A minibinder against a bacterial DUF4258 protein

A loop tyrosine, with side chains from separate binder helices gathered against it, was the landmark of this site on a bacterial DUF4258 domain-containing protein. The rest of the site was a face of strands and the loops around it. Every structure and every effect on binding described here was computed, not measured.

Target sequence: MGPMSPQKEQNVIDIIRSCVSRKSIFWTYHVSMRMAERFVPRQIIFASLDTYEIIESYPDDKYLPSYLIRAEHEEVVFHILFALDRDNDAVRIITTYTPSSEKWEADGRTRRKS

Starting minibinder, 76 residues: QREAELAFIAFGHYLRQLAAGDDYQFPYEELEHMSLSSLRDLLSIVENYEIDEAHEEARNELLEAIRRRIREKEQQ

Predicted structure:
């Protein structure tokens, strides 16, 4: 048994997907700059919705719980750090990136040992 | 304000990456677009955050950057 409840994990994924599908998203300046630099349109966040998978959880973060999501679009894996803003019924995208093959296993799910 | 809290969450993620041996960098460009009141809030949050001695240099670097940005905005 892992330390995380599969039911609780699925509930969080469903909440995140609901916020994204309703376009209840706040974008940070950093994320906007990174997506522009890499020519990654915002619509990839929406198009990958059905692939979302929590790979790390930080439910005890001081201000908002945050979750590292693995997403995939046209066979390209990327990561999105979402903060869940329940007071505003929204998600906030803190950062997004393509996982480095040096830092992550090939499927983008598990950090490699250094 | 929510801006300061989001910046602090990004800092927490940076510390987690640093502990894992990753080379992820804190996105200091977020400070450039924060309001003066949000910068002051963030300064207070980071100054009062209990932190492992191993991460004191990272905190001091962030504090210096926040203080510099506050000074810049006060001149405007």

That tyrosine was the target's Tyr63. The binder's first helix ran past it and across the strands, while its second helix met target Tyr29 and His30. All mutations were in the binder, and each mutant was compared with its parent, the best design at the time.

The mutant combining glutamate 5 to valine, leucine 6 to arginine and histidine 13 to isoleucine behaved as a compromised binder in the prediction. It had no reliable docked position. In the parent, these first-helix residues lay against target Tyr63, Arg92 and Ile94, and Leu81, respectively. An arginine beside Arg92 may have been repelled, but the mutations could not be judged separately.

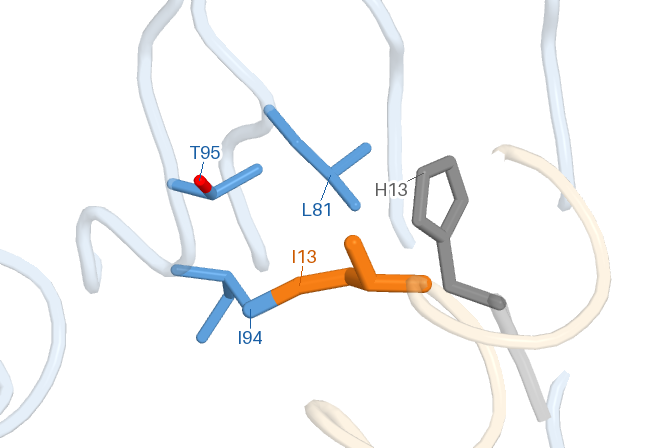
Histidine 13 to isoleucine, with the old side chain gray, the new one orange, and target Leu81, Ile94 and Thr95 blue. Each close-up shows one of several predicted models, with close polar atoms joined by dashes; the text follows the consensus of the predictions, so the two can differ.

Predicted binding after leucine 6 to tyrosine, alanine 20 to tyrosine and proline 27 to threonine was weaker. Leu6 had rested on target Arg92 and Ile94, Ala20 on Arg111, and the loop's Pro27 on His30. The rings may have been too bulky, though no trustworthy complex emerged to show it.

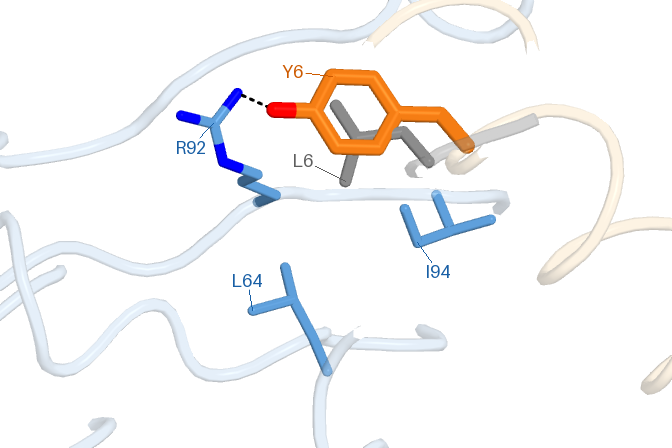
Leucine 6 to tyrosine, beside target Leu64, Arg92 and Ile94.

With arginine 16 to valine and histidine 33 to asparagine, modelled binding went down. The docking became uncertain. Arg16 had lain on target Tyr58 and paired with Asp61, while His33 had hydrogen-bonded to Tyr29. Valine has neither the reach nor the charge for that salt bridge, a plausible part of the loss.

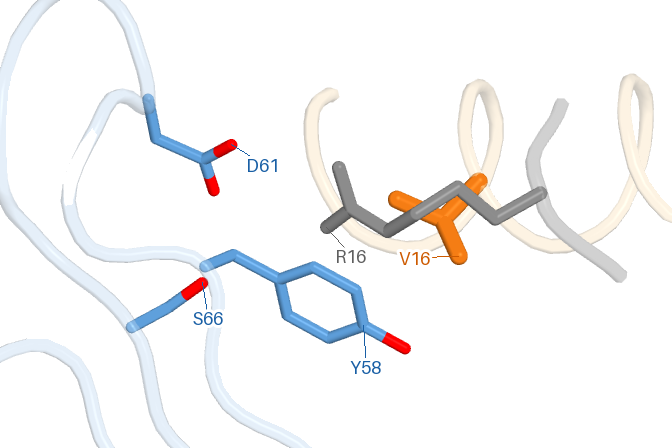
Arginine 16 to valine, laid onto the parent's pose, with target Tyr58, Asp61 and Ser66.

What arginine 2 to alanine did to predicted binding was strengthen it. Near the start of the first helix, Arg2 had touched target Leu64 and formed a salt bridge with Asp85, but had also pressed against the like-charged Arg92. Alanine made no lasting contact, so relief of that repulsion may have outweighed the lost bridge. Elsewhere, binder Ile9 reached target Ile94 and His13 gained a hydrogen bond to Tyr97, while Glu29 lost its bond to His30. This mutant became the parent.

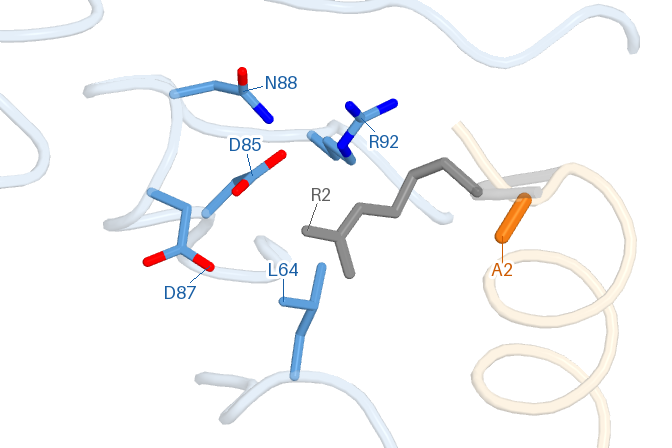
Arginine 2 to alanine, near target Leu64, Asp85 and Arg92.

The mutant with leucine 6 to methionine, isoleucine 9 to methionine and histidine 33 to tyrosine was expected to bind far more strongly than its parent. Met6 kept target Arg92 and Ile94 and added Thr28. Met9 kept Leu64 and Ile94 and extended to Asp61, Tyr63 and Ala83, and Tyr33 covered His30 as well as Tyr29. Binder His13 also settled against target Tyr58 and Tyr97, and binder Tyr49 against Lys62. Long, flexible methionines seemed to reach surface that the branched side chains had missed. All three mutations were carried forward.

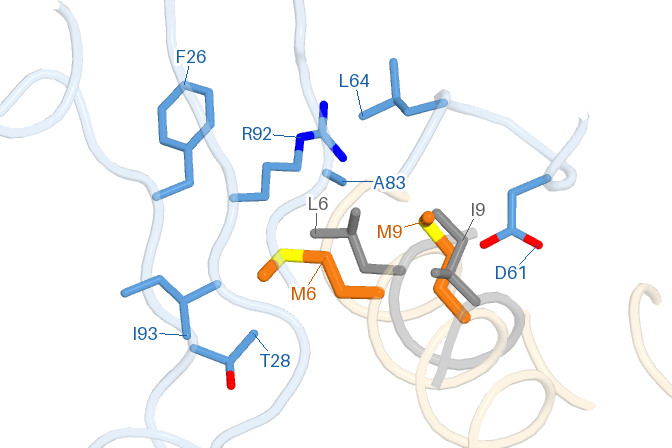
Isoleucine 9 and leucine 6 to methionine, among target Thr28, Asp61, Leu64, Ala83 and Arg92.

Glutamate 5 to tryptophan, phenylalanine 8 to leucine and arginine 16 to tryptophan gave a severely compromised binder in the prediction. Glu5 and Phe8 had flanked target Tyr63, with Phe8 also on Lys62, and Arg16 had paired with Asp61. No dependable complex was found, perhaps because so much of the hold on that target loop changed at once.

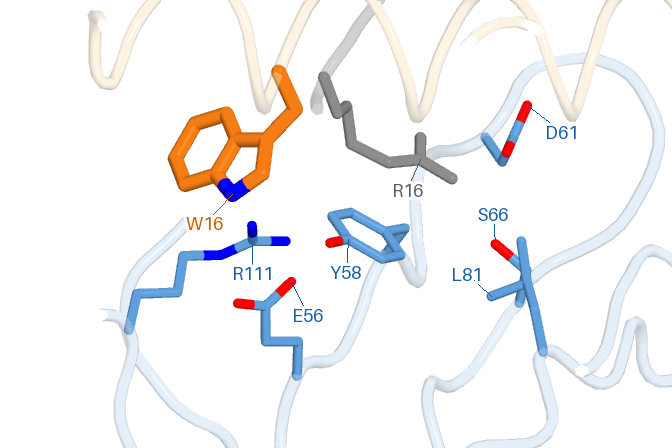
Arginine 16 to tryptophan, near target Glu56, Tyr58 and Asp61.

Computed binding after aspartate 23 to leucine, glutamate 29 to lysine and tyrosine 33 to phenylalanine was weaker. Loop position 23 only grazed the target either way. Glu29 had brushed target Arg34, whereas lysine, sharing that arginine's charge, found no steady partner. Phe33 lost the packing on target Tyr29 and His30, hinting that the hydroxyl had helped seat the ring.

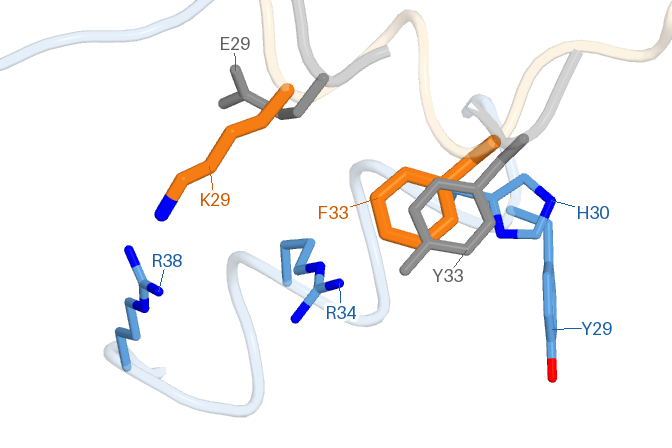
Tyrosine 33 to phenylalanine and glutamate 29 to lysine, with target Tyr29, His30 and Arg34.

With glutamine 17 to histidine, tyrosine 33 to aspartate and tyrosine 49 to phenylalanine, predicted binding fell sharply. His17 traded a hydrogen bond to target Arg111 for bonding and packing with Tyr97. Asp33 kept Tyr29 but not His30, and Phe49 let go of Lys62. The binder's loop also lost hydrogen bonds from Asp22 to target Trp104 and from Tyr24 to Thr95, so the cost was probably spread widely.

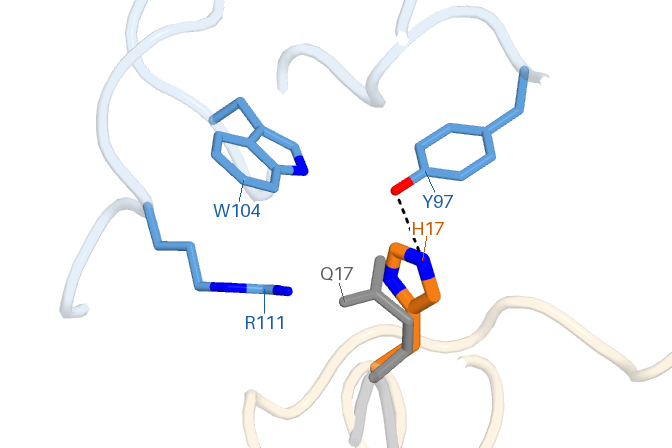
Glutamine 17 to histidine, beside target Tyr97, Trp104 and Arg111.

Methionine 9 to arginine with proline 27 to aspartate greatly weakened modelled binding, and the binder could not be placed with confidence. Pro27 had only skimmed target Arg34, whereas Met9 had nestled among Tyr63, Leu64, Ala83 and Ile94. A charge in that largely nonpolar patch was the likelier cause.

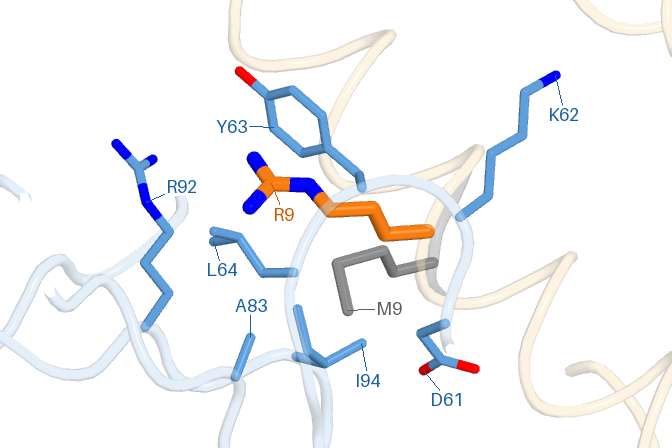
Methionine 9 to arginine, among target Asp61, Tyr63, Leu64, Ala83 and Ile94.

The mutant with arginine 16 to isoleucine and glutamate 30 to phenylalanine was expected to bind far more weakly than the parent. Its position on the target was unresolved. Isoleucine could not replace the salt bridge to target Asp61, and what phenylalanine did where Glu30 had met His30 remained unknown.

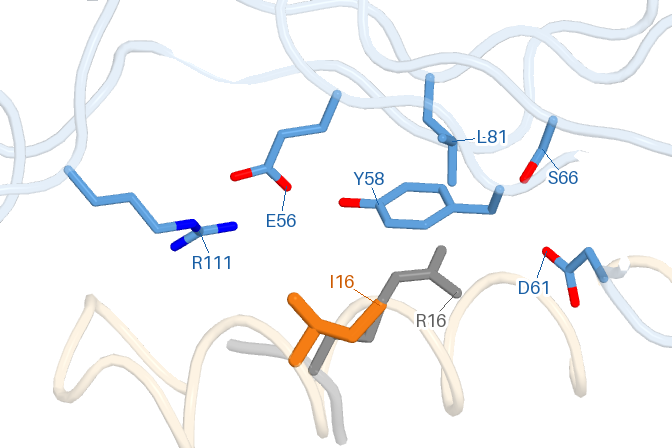
Arginine 16 to isoleucine, near target Glu56, Tyr58 and Asp61.

The glutamine 17 to glutamate mutant behaved as a poorer binder in the calculation. Its hydrogen bond to target Arg111 became a salt bridge, but binder Asp22 lost its own bridge to the same arginine. The carboxylates apparently competed for one partner, where a neutral amide had let both interactions stand.

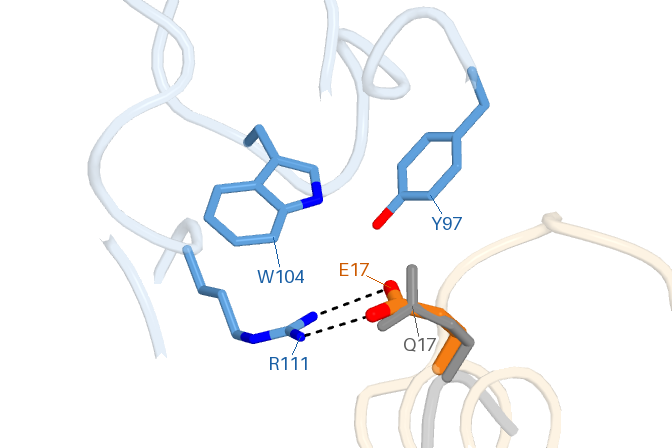
Glutamine 17 to glutamate, beside target Tyr97, Trp104 and Arg111.

Predicted binding after glycine 21 to tyrosine and glutamate 30 to tyrosine was much weaker. Tyr30 lay on target His30, as glutamate had. Tyr21 leaned on target Lys103 and Ser114 in place of glycine's backbone hydrogen bond to Lys103, and binder Tyr24 lost its bond to Thr95. Glycine permits backbone angles that other residues resist, so replacing it may have distorted the loop.

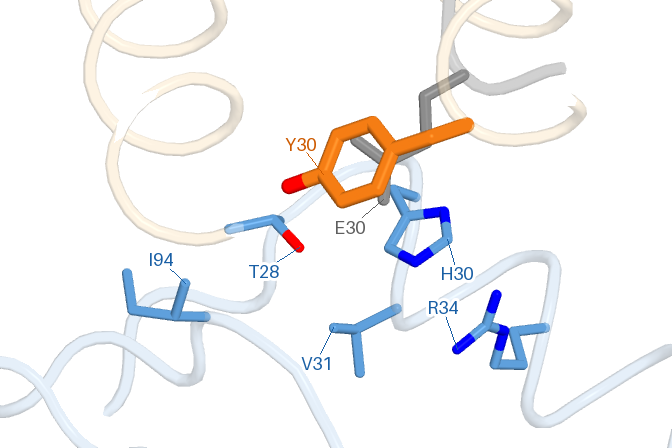
Glutamate 30 to tyrosine, near target Thr28, His30 and Arg34.

With arginine 16 to phenylalanine alone, computed binding dropped steeply and no convincing complex remained. A ring could in principle still have packed on target Tyr58, but could not pair with Asp61. This lone mutation suggested that arginine's charge and reach mattered, consistent with the valine, tryptophan and isoleucine mutants.

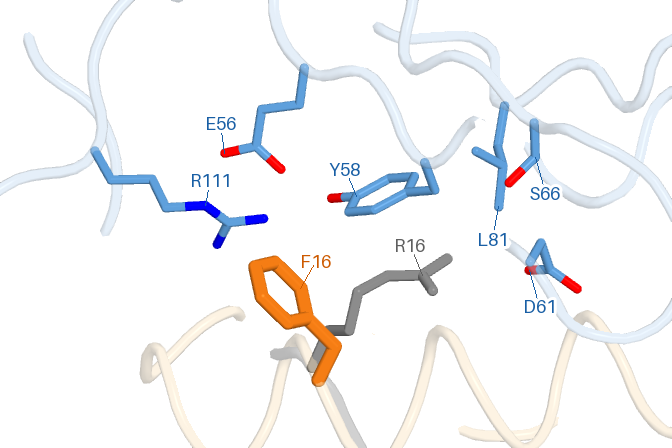
Arginine 16 to phenylalanine, near target Glu56, Tyr58 and Asp61.

Together, glutamate 5 to leucine, phenylalanine 8 to isoleucine and methionine 9 to glutamate greatly weakened predicted binding. The original residues had all touched target Tyr63. The new docking was too uncertain to read, but burying a carboxylate near target Leu64, Ile94 and the acidic Asp61 would probably have been costly.

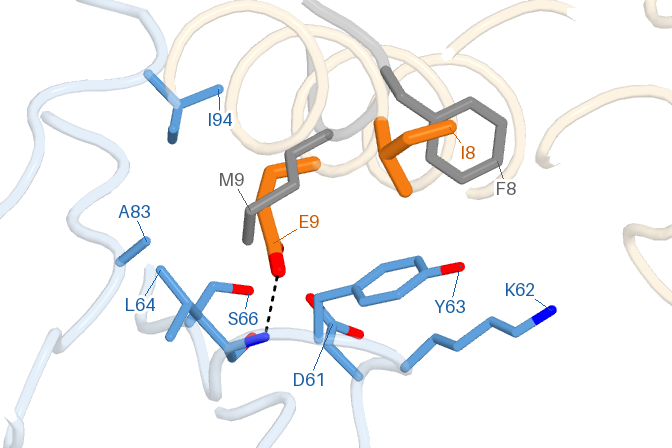
Methionine 9 to glutamate and phenylalanine 8 to isoleucine, with target Asp61, Lys62, Tyr63 and Leu64.

The mutant with glutamate 5 to valine, methionine 9 to isoleucine and glutamate 30 to histidine was expected to bind much more weakly than the parent. Positions 5 and 30 kept their partners, but Ile9 retained only target Leu64 and Ile94. Binder Phe8 came away from target Lys62, and His13 stopped packing on Tyr58 and Tyr97, although Glu29 gained target His30. Being nonpolar was seemingly not enough at position 9 without methionine's length.

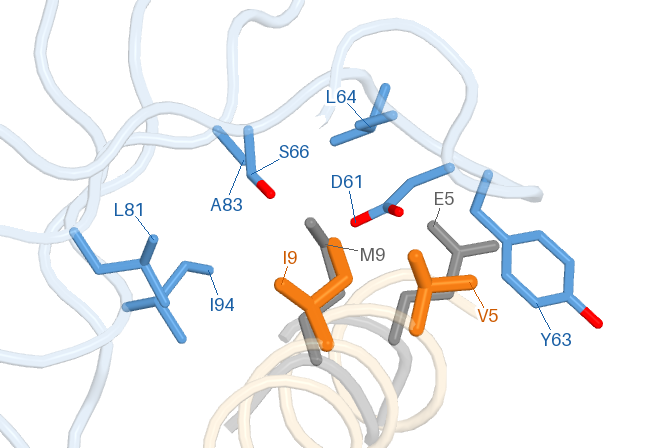
Methionine 9 to isoleucine and glutamate 5 to valine, with target Tyr63, Leu64, Ala83 and Ile94.

Methionine 6 to leucine gave a compromised binder in the model. Leucine held target Arg92 and Ile94 but fell short of Thr28, and binder Tyr24 lost its hydrogen bond to Thr95. This reversion isolated a predicted benefit of Met6, probably owed to its reach.

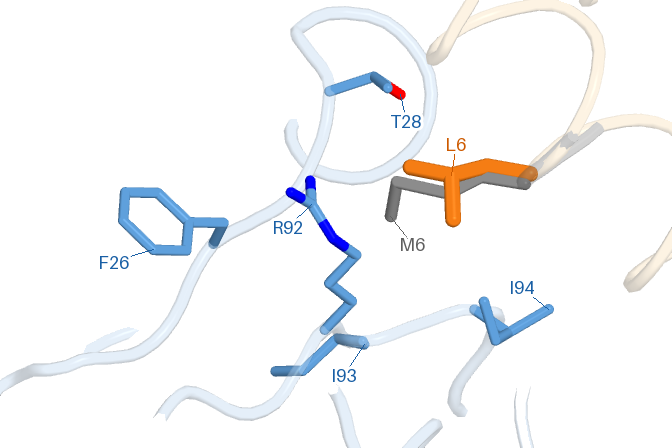
Methionine 6 to leucine, beside target Thr28, Arg92 and Ile94.

Predicted binding after alanine 10 to methionine and histidine 13 to phenylalanine was stronger. Ala10 had scarcely reached target Ile94, whereas Met10 packed against it and Thr28. Phe13 gave up a hydrogen bond to target Tyr97, but kept the packing on Tyr58, Leu68, Leu81 and Tyr97 and added Thr95. Binder Tyr24 also settled on Thr95 and Glu30 on Tyr29, while Met9 left Asp61. Fuller nonpolar cover of the strands was the likely gain, though neither mutation was tested alone. Both were kept.

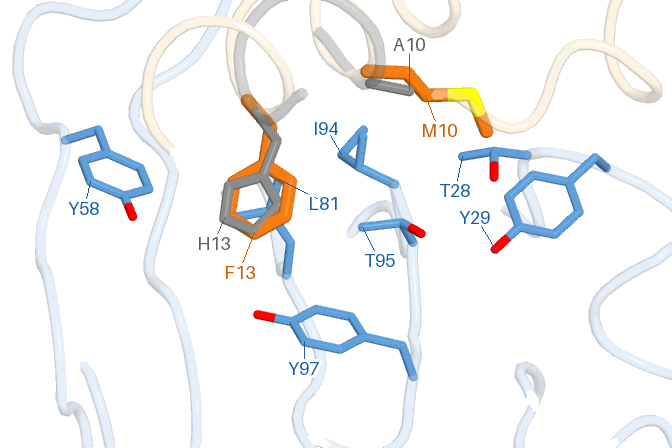
Histidine 13 to phenylalanine and alanine 10 to methionine, among target Thr28, Tyr58, Leu81, Ile94, Thr95 and Tyr97.

That mutant was the best overall and was predicted to bind far better than the starting design. It carried the new residues Ala2, Met6, Met9, Met10, Phe13 and Tyr33.

Final sequence: QAEAEMAFMMFGFYLRQLAAGDDYQFPYEELEYMSLSSLRDLLSIVENYEIDEAHEEARNELLEAIRRRIREKEQQ

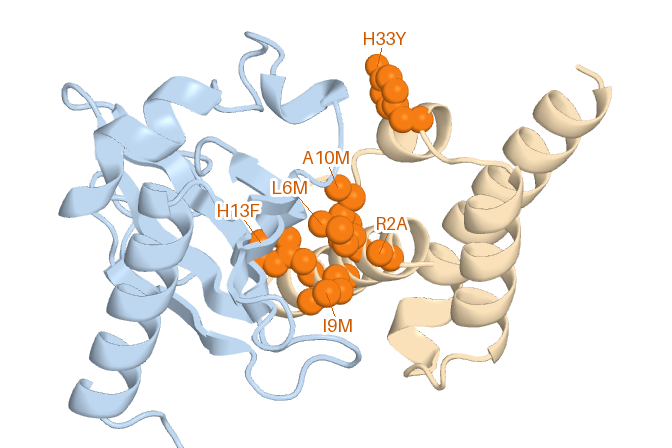
The final complex, with the target pale blue, the binder pale orange, and side chains that differ from the start as orange spheres.

For this target, the predictions favored a first helix with long, flexible nonpolar side chains at 6, 9 and 10 around target Ile94, and an aromatic ring at 13 against Leu81 and the neighbouring tyrosines. Binder Glu5, Phe8 and Ile45 stayed against target Tyr63. Around this core, the preferred design kept Arg16 for target Asp61, a neutral Gln17 and an acidic Asp22 for Arg111, and a loop in which Gly21 bonded to Lys103 and Tyr24 to Thr95. The case for Tyr33 was less secure, since it was not among the final contacts.

The predictions disfavored an arginine at position 2 beside target Arg92, a second acid competing for Arg111, a shorter side chain at 6, and hydrophobic replacements for Arg16. Charged or branched residues at 9 and bulk at 21 also looked best avoided, though that evidence came only from combined mutations.